The target is the serine/threonine-protein kinase RsbW: MTEGAAASPEESTVVEIRIAARPGQLPVLRAVVGDLAMRSDFDVDAIADLRLAVEEACASLVQLAQPGSWLSCQLSSDAVQFAMTAEVESADGAGPRTDTFSWRVLTALADKVSTEVVAVHPGSDHLVRIELIKTRTVGP

The starting binder was this nanobody: DVQLQESGGGLVQAGGSLRLSCAASGSTFIIRDMGWWRQAPGKEREFVARILLSGRTYLADSVKGRFTISIDSAENTLALQMNRLKPEDTAVYYCFAHFFEDYWGQGTQVTVSS

The site lay mostly on the target's β-strands, where hydrophobic patches sit among charged side chains. The nanobody's CDR1 loop lay near target Q74, S76 and A83, CDR2 stretched from target S72 to V120 and L127, and CDR3 covered target K112 to S114 and E131 to I133. Residues are numbered sequentially along each chain, not by an antibody scheme.

All structures and binding effects here were computed, not measured. Each design was made from the best one so far, the incumbent, and compared with it.

## Design 1: CDR2

Binding after R50->N, L53->F and R56->G was predicted to be much weaker. In the starting binder, R50 had touched target V120, L53 had nestled against the strand around target C73, and R56 had formed salt bridges with target E89 and D125. Glycine cannot keep those bridges, a plausible cost, but the variant had no reliable pose to inspect.

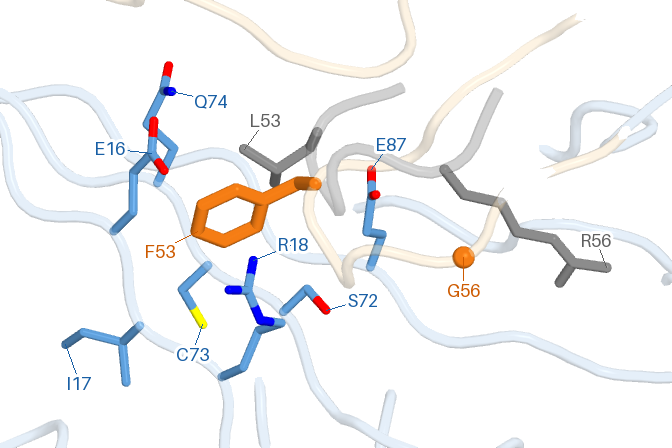
L53->F and R56->G with target E16, S72, Q74 and E87, showing old side chains in gray, new ones in orange and target residues in blue. Throughout, dashed lines are the polar contacts of just the one model drawn; a bond that most other predictions lack is treated as absent in the text.

## Design 2: CDR1 and CDR2

So, the F29->S, L52->F and S54->A variant versus the incumbent: the variant was predicted to bind tighter. The larger F52 kept target L127 and also reached V118, while binder H98 gained a hydrogen bond to target R129. S29 gave up most of the old ring's packing, and A54 only grazed target S72. Better hydrophobic coverage at position 52 may explain the gain, though no mutation was tested alone. All three were carried forward.

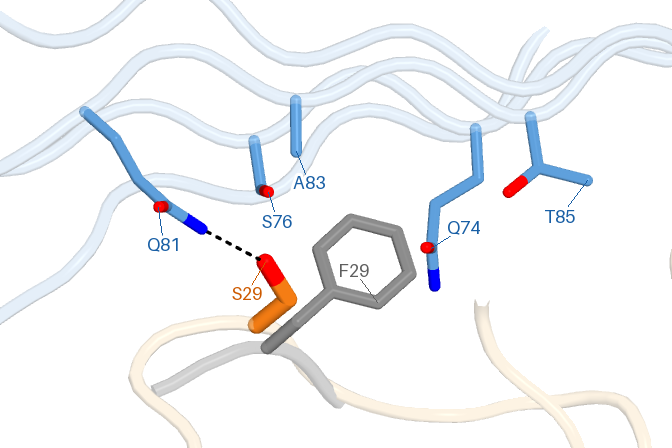
F29->S with target Q74, S76 and A83.

## Design 3: CDR1 and CDR2

T28->L, S29->P, F52->L and R56->Y, when placed in the incumbent, shifted predicted binding unfavorably. P29 added packing against target A83, but L28 lost the hydrogen bond to target Q81, and L52 no longer reached target V118. Y56 offered a neutral hydrogen bond to target E89 where arginine had paired with the charges of E87 and E89, probably a poor trade on an acidic patch.

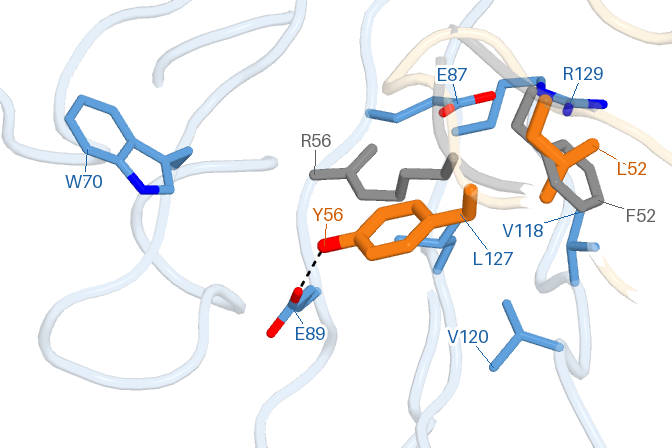
R56->Y and F52->L with target E87, E89, V118 and L127.

## Design 4: CDR1 and CDR3

For the I30->F, R32->M, M34->W and H98->Y variant, expected binding was much weaker than the incumbent's. R32 had formed a salt bridge with target E16, and H98 had hydrogen-bonded to target E116 and R129. The variant could not be placed with confidence, so the cause remained open.

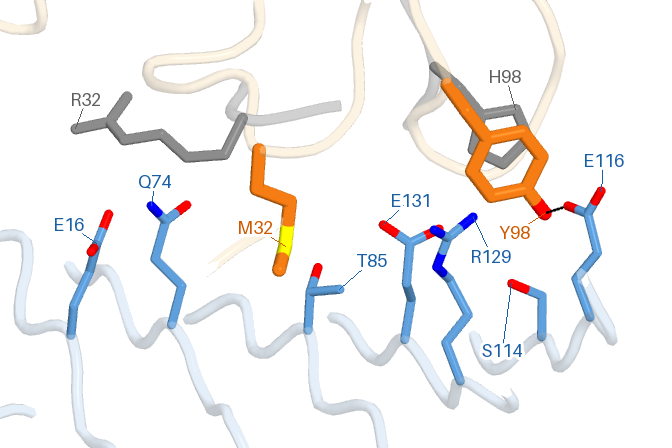
H98->Y and R32->M with target E16, E116 and R129.

## Design 5: CDR2 and CDR3

Computed binding after F52->G, Y58->N and F99->Y was far weaker, with no dependable pose. F52 had covered target V118 and L127, Y58 had covered target V120 and H121, and F99 had rested on target I133. Stripping both rings from CDR2 plausibly removed too much packing surface.

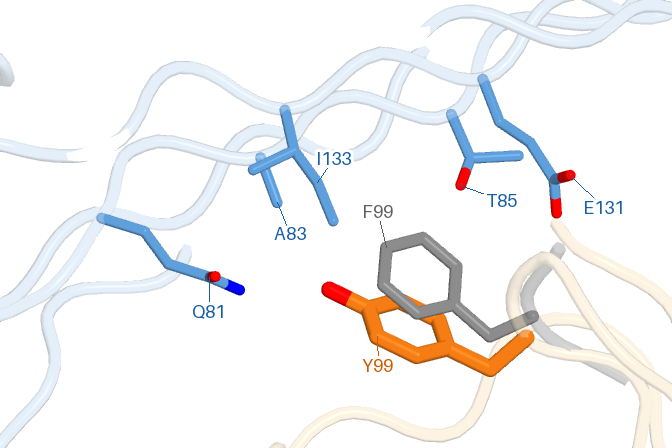
F99->Y, overlaid on the incumbent's pose, with target A83, E131 and I133.

## Design 6: All three loops

Set against the incumbent, the R32->M, F52->T and H98->Y variant was predicted to bind much more weakly. Its position on the target was uncertain. Methionine lacks the charge that had paired with target E16, threonine may be too short to span target V118 and L127, and tyrosine may crowd the space histidine occupied beside target R129.

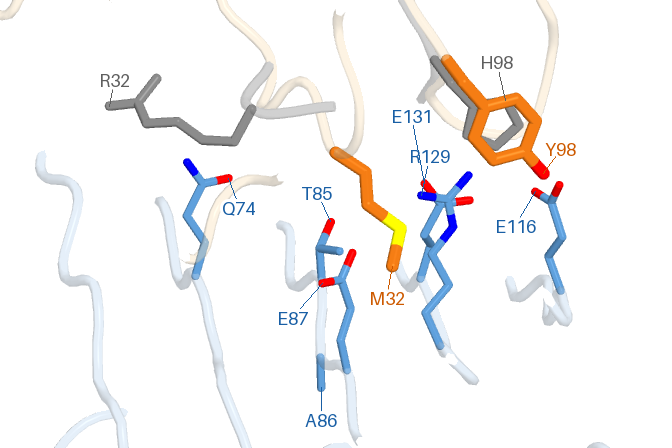
H98->Y and R32->M, overlaid on the incumbent's pose, with target Q74, E116 and R129.

## Design 7: CDR1 and CDR2

Placing T28->Q, R32->K and L53->F in the incumbent shifted modelled binding sharply for the worse. Q28 still touched target Q81 but lost the hydrogen bond to it, along with packing against target D78. However, K32 kept the salt bridge to target E16, and F53 met the same residues as leucine. These modest changes did not explain so large a drop.

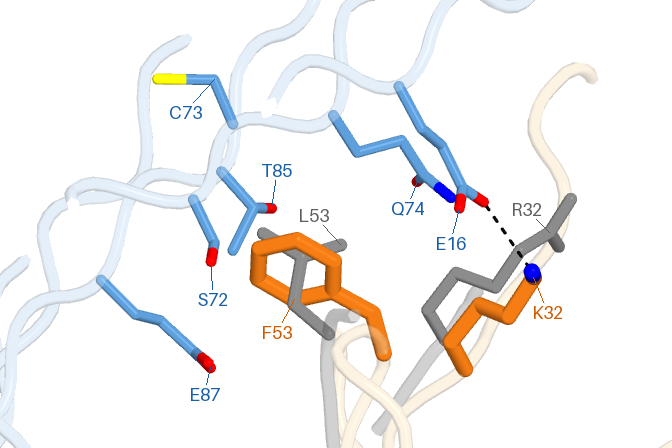
L53->F and R32->K with target E16, S72, Q74 and T85.

## Design 8: CDR1 and CDR2

For the D33->Q, A54->D and R56->H variant, we'd expect far weaker binding than the incumbent's. D33 had paired with target R129, and R56 with target E87 and E89. No trustworthy pose emerged, but replacing both charges with largely neutral groups probably hurt, and D54 may have been repelled by the target's nearby glutamates.

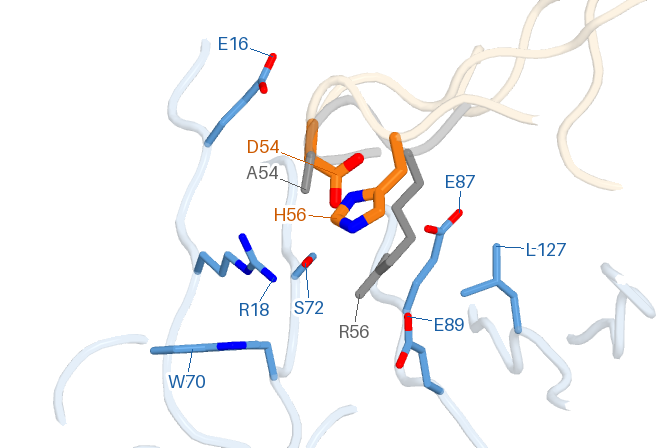
R56->H and A54->D, overlaid on the incumbent's pose, with target S72, E87 and E89.

## Design 9: CDR1

Binding after S27->K, I30->F, I31->L and R32->N was predicted to be stronger. Where I30 had met target V14 and Q74, F30 lay against target S76, Q81 and A83. N32 exchanged the salt bridge with target E16 for hydrogen bonds to target Q74 and T85, suitable partners for a short amide. K27 and L31 made only glancing contact.

The new arrangement apparently outweighed lost hydrogen bonds from T28 to target Q81 and from H98 to target E116, and all four mutations were kept. I30->F had also appeared in design 4, a reminder that a group's result is not a verdict on each member.

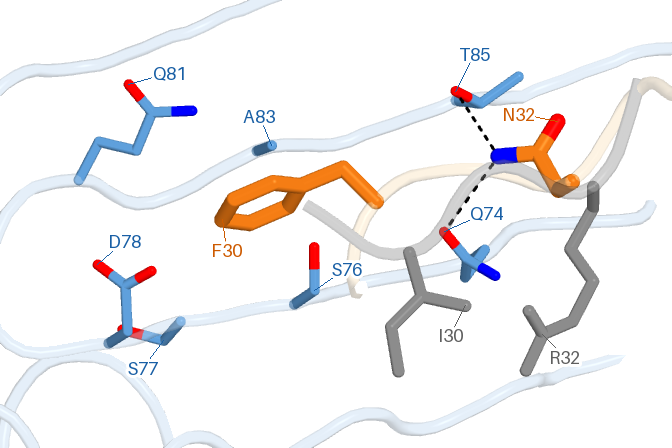
I30->F and R32->N with target Q74, S76, Q81, A83 and T85.

## Design 10: CDR1 and CDR2

So, F30->I, N32->H and A54->S versus the new incumbent: the variant bound far more weakly in the prediction. The pose moved, I30 made no lasting contact, and H32 lost the hydrogen bonds to target Q74 and T85. Position 54 stayed peripheral, so losing the CDR1 contacts seemed the likelier cause.

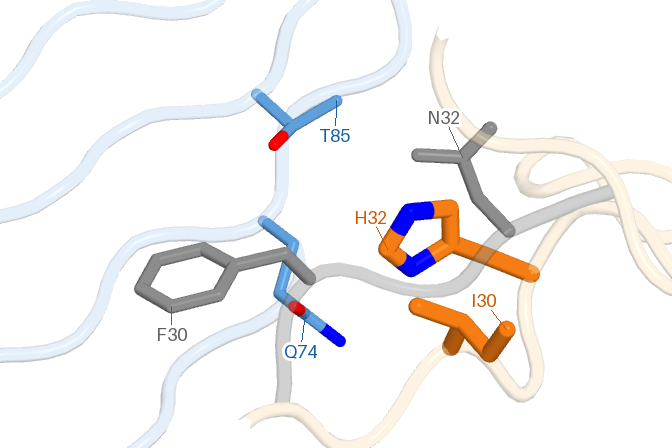
F30->I and N32->H with target Q74 and T85, the incumbent overlaid on the new pose.

## Design 11: CDR1 and CDR2

F30->L, L53->R and Y58->Q, once in the incumbent, shifted predicted binding very unfavorably and left no well-defined pose. All three original side chains had provided packing. L53 had sat against target S72 to Q74, T85 and E87, where a long, charged arginine may have been hard to accommodate.

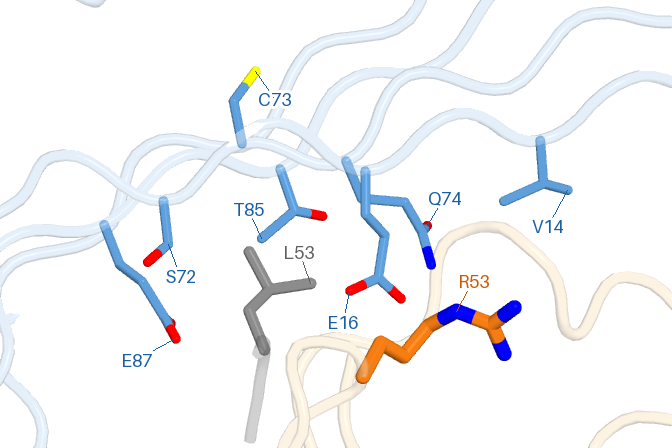
L53->R, overlaid on the incumbent's pose, with target S72, C73, Q74, T85 and E87.

## Design 12: All three loops

For the N32->M, F52->T, H98->Y and D102->E variant, expected binding fell far below the incumbent's. As in the similar design 6, the complex could not be modelled reliably. D102 had made no stable contact, so suspicion fell on losing N32's hydrogen bonds, F52's hydrophobic packing or H98's bonds to target R129 and E131.

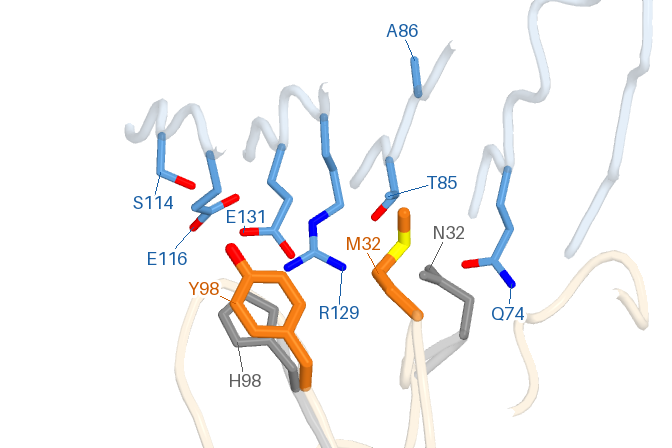
H98->Y and N32->M, overlaid on the incumbent's pose, with target Q74, T85, R129 and E131.

## Design 13: All three loops

Predicted binding after F30->Y, F52->L, L53->H and F100->Y was much weaker. F100 had lain across target K112 to S114 and E131 to I133. The mutations made it and two other packing residues more polar while shrinking position 52. Burying polar groups without partners is costly, but with the pose uncertain, that explanation was tentative.

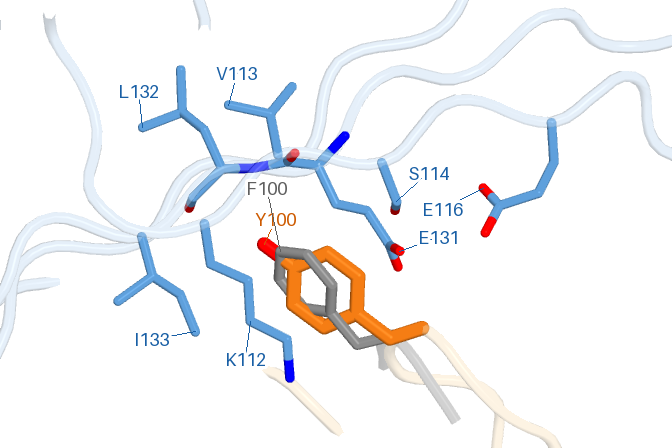
F100->Y, overlaid on the incumbent's pose, with target K112, S114, E131 and I133.

## Design 14: All three loops

Compared with the incumbent, the S29->K, A54->Q and F99->Y variant was computed to bind much more weakly. K29 found no steady partner, and Q54 leaned on target S72. Y99 hydrogen-bonded to target T85 and E131 but left the hydrophobic A83 and I133. The pose shifted, and binder N32 lost its own bond to target T85, suggesting that the new contacts displaced better ones.

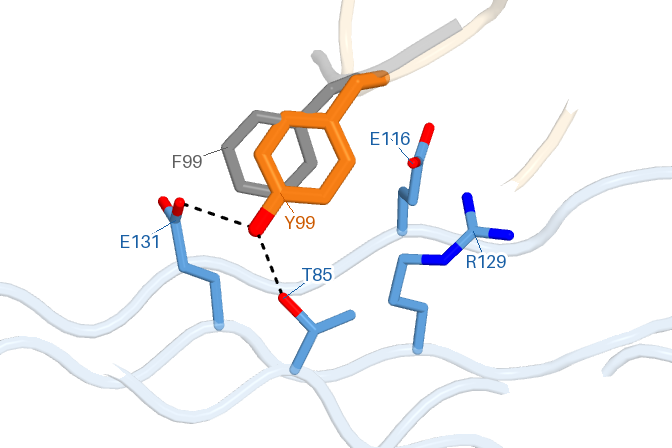
F99->Y with target T85, R129 and E131, the incumbent overlaid on the new pose.

## Design 15: CDR1 and CDR2

Introducing K27->Y, F30->L and R56->F lowered predicted binding steeply. Y27 gained a hydrogen bond to target S76, but L30 touched target Q74 in place of the patch phenylalanine had covered. F56 preserved packing against target E89 and L127 without the salt bridge, consistent with charge mattering there as well as bulk.

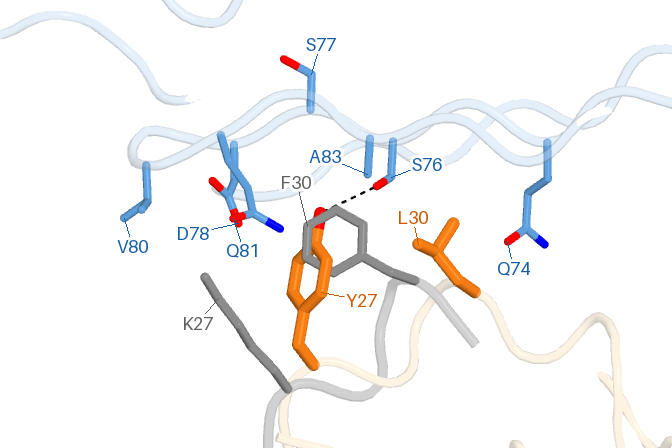
F30->L and K27->Y with target Q74, S76, Q81 and A83.

## Design 16: CDR1 and CDR2

For the K27->R, L53->F and R56->T variant, we'd expect weaker binding than the incumbent's. R27 formed a salt bridge with target D78, and F53 added target E16 to leucine's contacts. T56, however, touched target V120 instead of pairing with E89, and binder H98 lost its hydrogen bond to target R129. Those losses may have outweighed the additions.

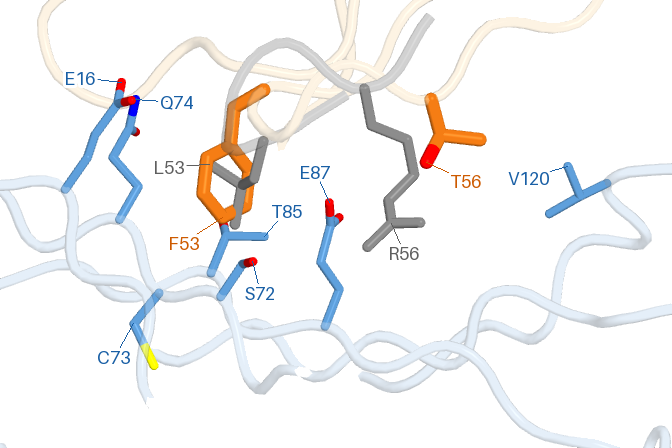
L53->F and R56->T with target E16, Q74, E87 and V120.

## Design 17: All three loops

Binding after M34->W, Y58->I and D102->N was modelled as stronger. I58 kept the hydrophobic contact with target V120 but released H121, and neither W34 nor N102 steadily touched the target. Elsewhere, S29 gained hydrogen bonds to target Q74 and S76, N32 bonded to target R129, and F30 lost its packing. The mutated residues' own contacts did not explain the gain, which may have come from a resettling of CDR1. All three mutations were retained.

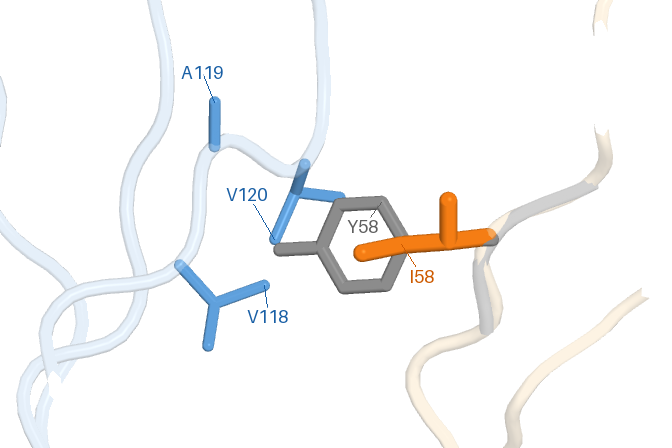
Y58->I with target V118, A119 and V120, the earlier binder overlaid on the new pose.

## Design 18: CDR1 and CDR2

So, K27->S, F52->S, L53->P and I58->Y versus the incumbent: the variant was predicted to bind far more weakly, with no convincing pose. In the incumbent, K27 had paired with target D78, and F52 had covered target V118, L127 and R129. Serine could probably replace neither, and proline may have distorted CDR2 while removing L53's broad packing.

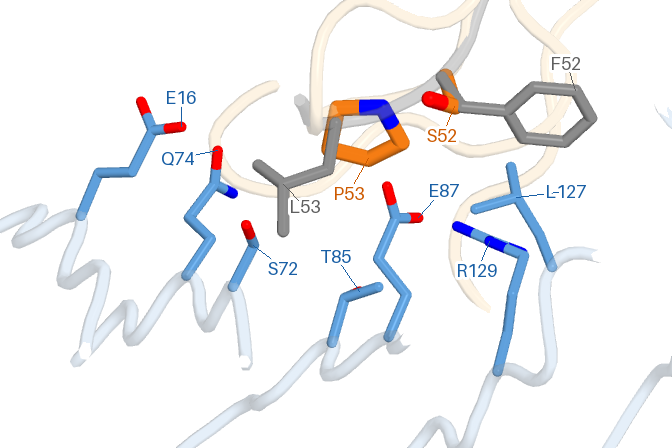
L53->P and F52->S, overlaid on the incumbent's pose, with target S72, Q74, L127 and R129.

## What the predictions favor

Design 17 was the best overall, with a confidently modelled interface and far stronger predicted binding than the start. It combined S27->K, F29->S, I30->F, I31->L, R32->N, M34->W, L52->F, S54->A, Y58->I and D102->N.

Its sequence was: DVQLQESGGGLVQAGGSLRLSCAASGKTSFLNDWGWWRQAPGKEREFVARIFLAGRTILADSVKGRFTISIDSAENTLALQMNRLKPEDTAVYYCFAHFFENYWGQGTQVTVSS

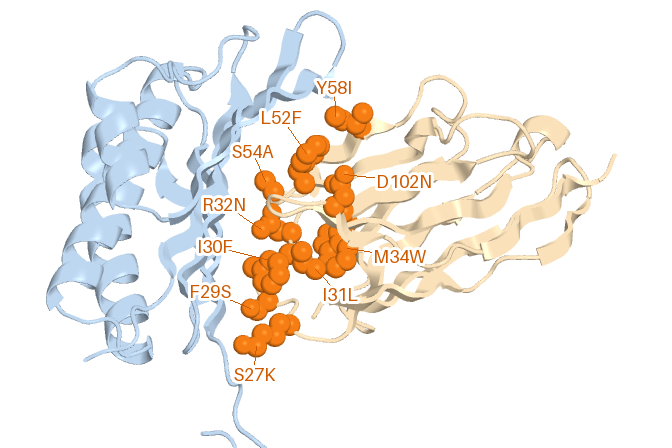
The final complex, with the target in pale blue, the binder in pale orange and side chains that differ from the start as orange spheres.

Because mutations always came in groups, preferences at single positions are inferences. The predictions favor hydrophobic side chains laid across the target's strands: F52 over target V118 and L127, L53 against target S72 to Q74 and T85, I58 on target V120, F99 by target A83 and I133, and F100 across the strands bearing target V113 and L132.

Around these, they favor complementary charges, with R56 facing target E89 and D125, D33 facing target R129, R50 facing target E116, and K27 facing target D78. Small polar residues suit CDR1, where S29 and N32 hydrogen-bonded around target S76 and T85. Phenylalanine remains the best-supported choice at binder position 30, although its packing did not persist in the final model.

The predictions argue against shrinking F52, removing the charge of R56, replacing L53 even with a larger ring, adding a hydroxyl to F99 or F100, or combining H98->Y with methionine at position 32. Every design carrying one of those mutations was predicted to bind more weakly than its incumbent.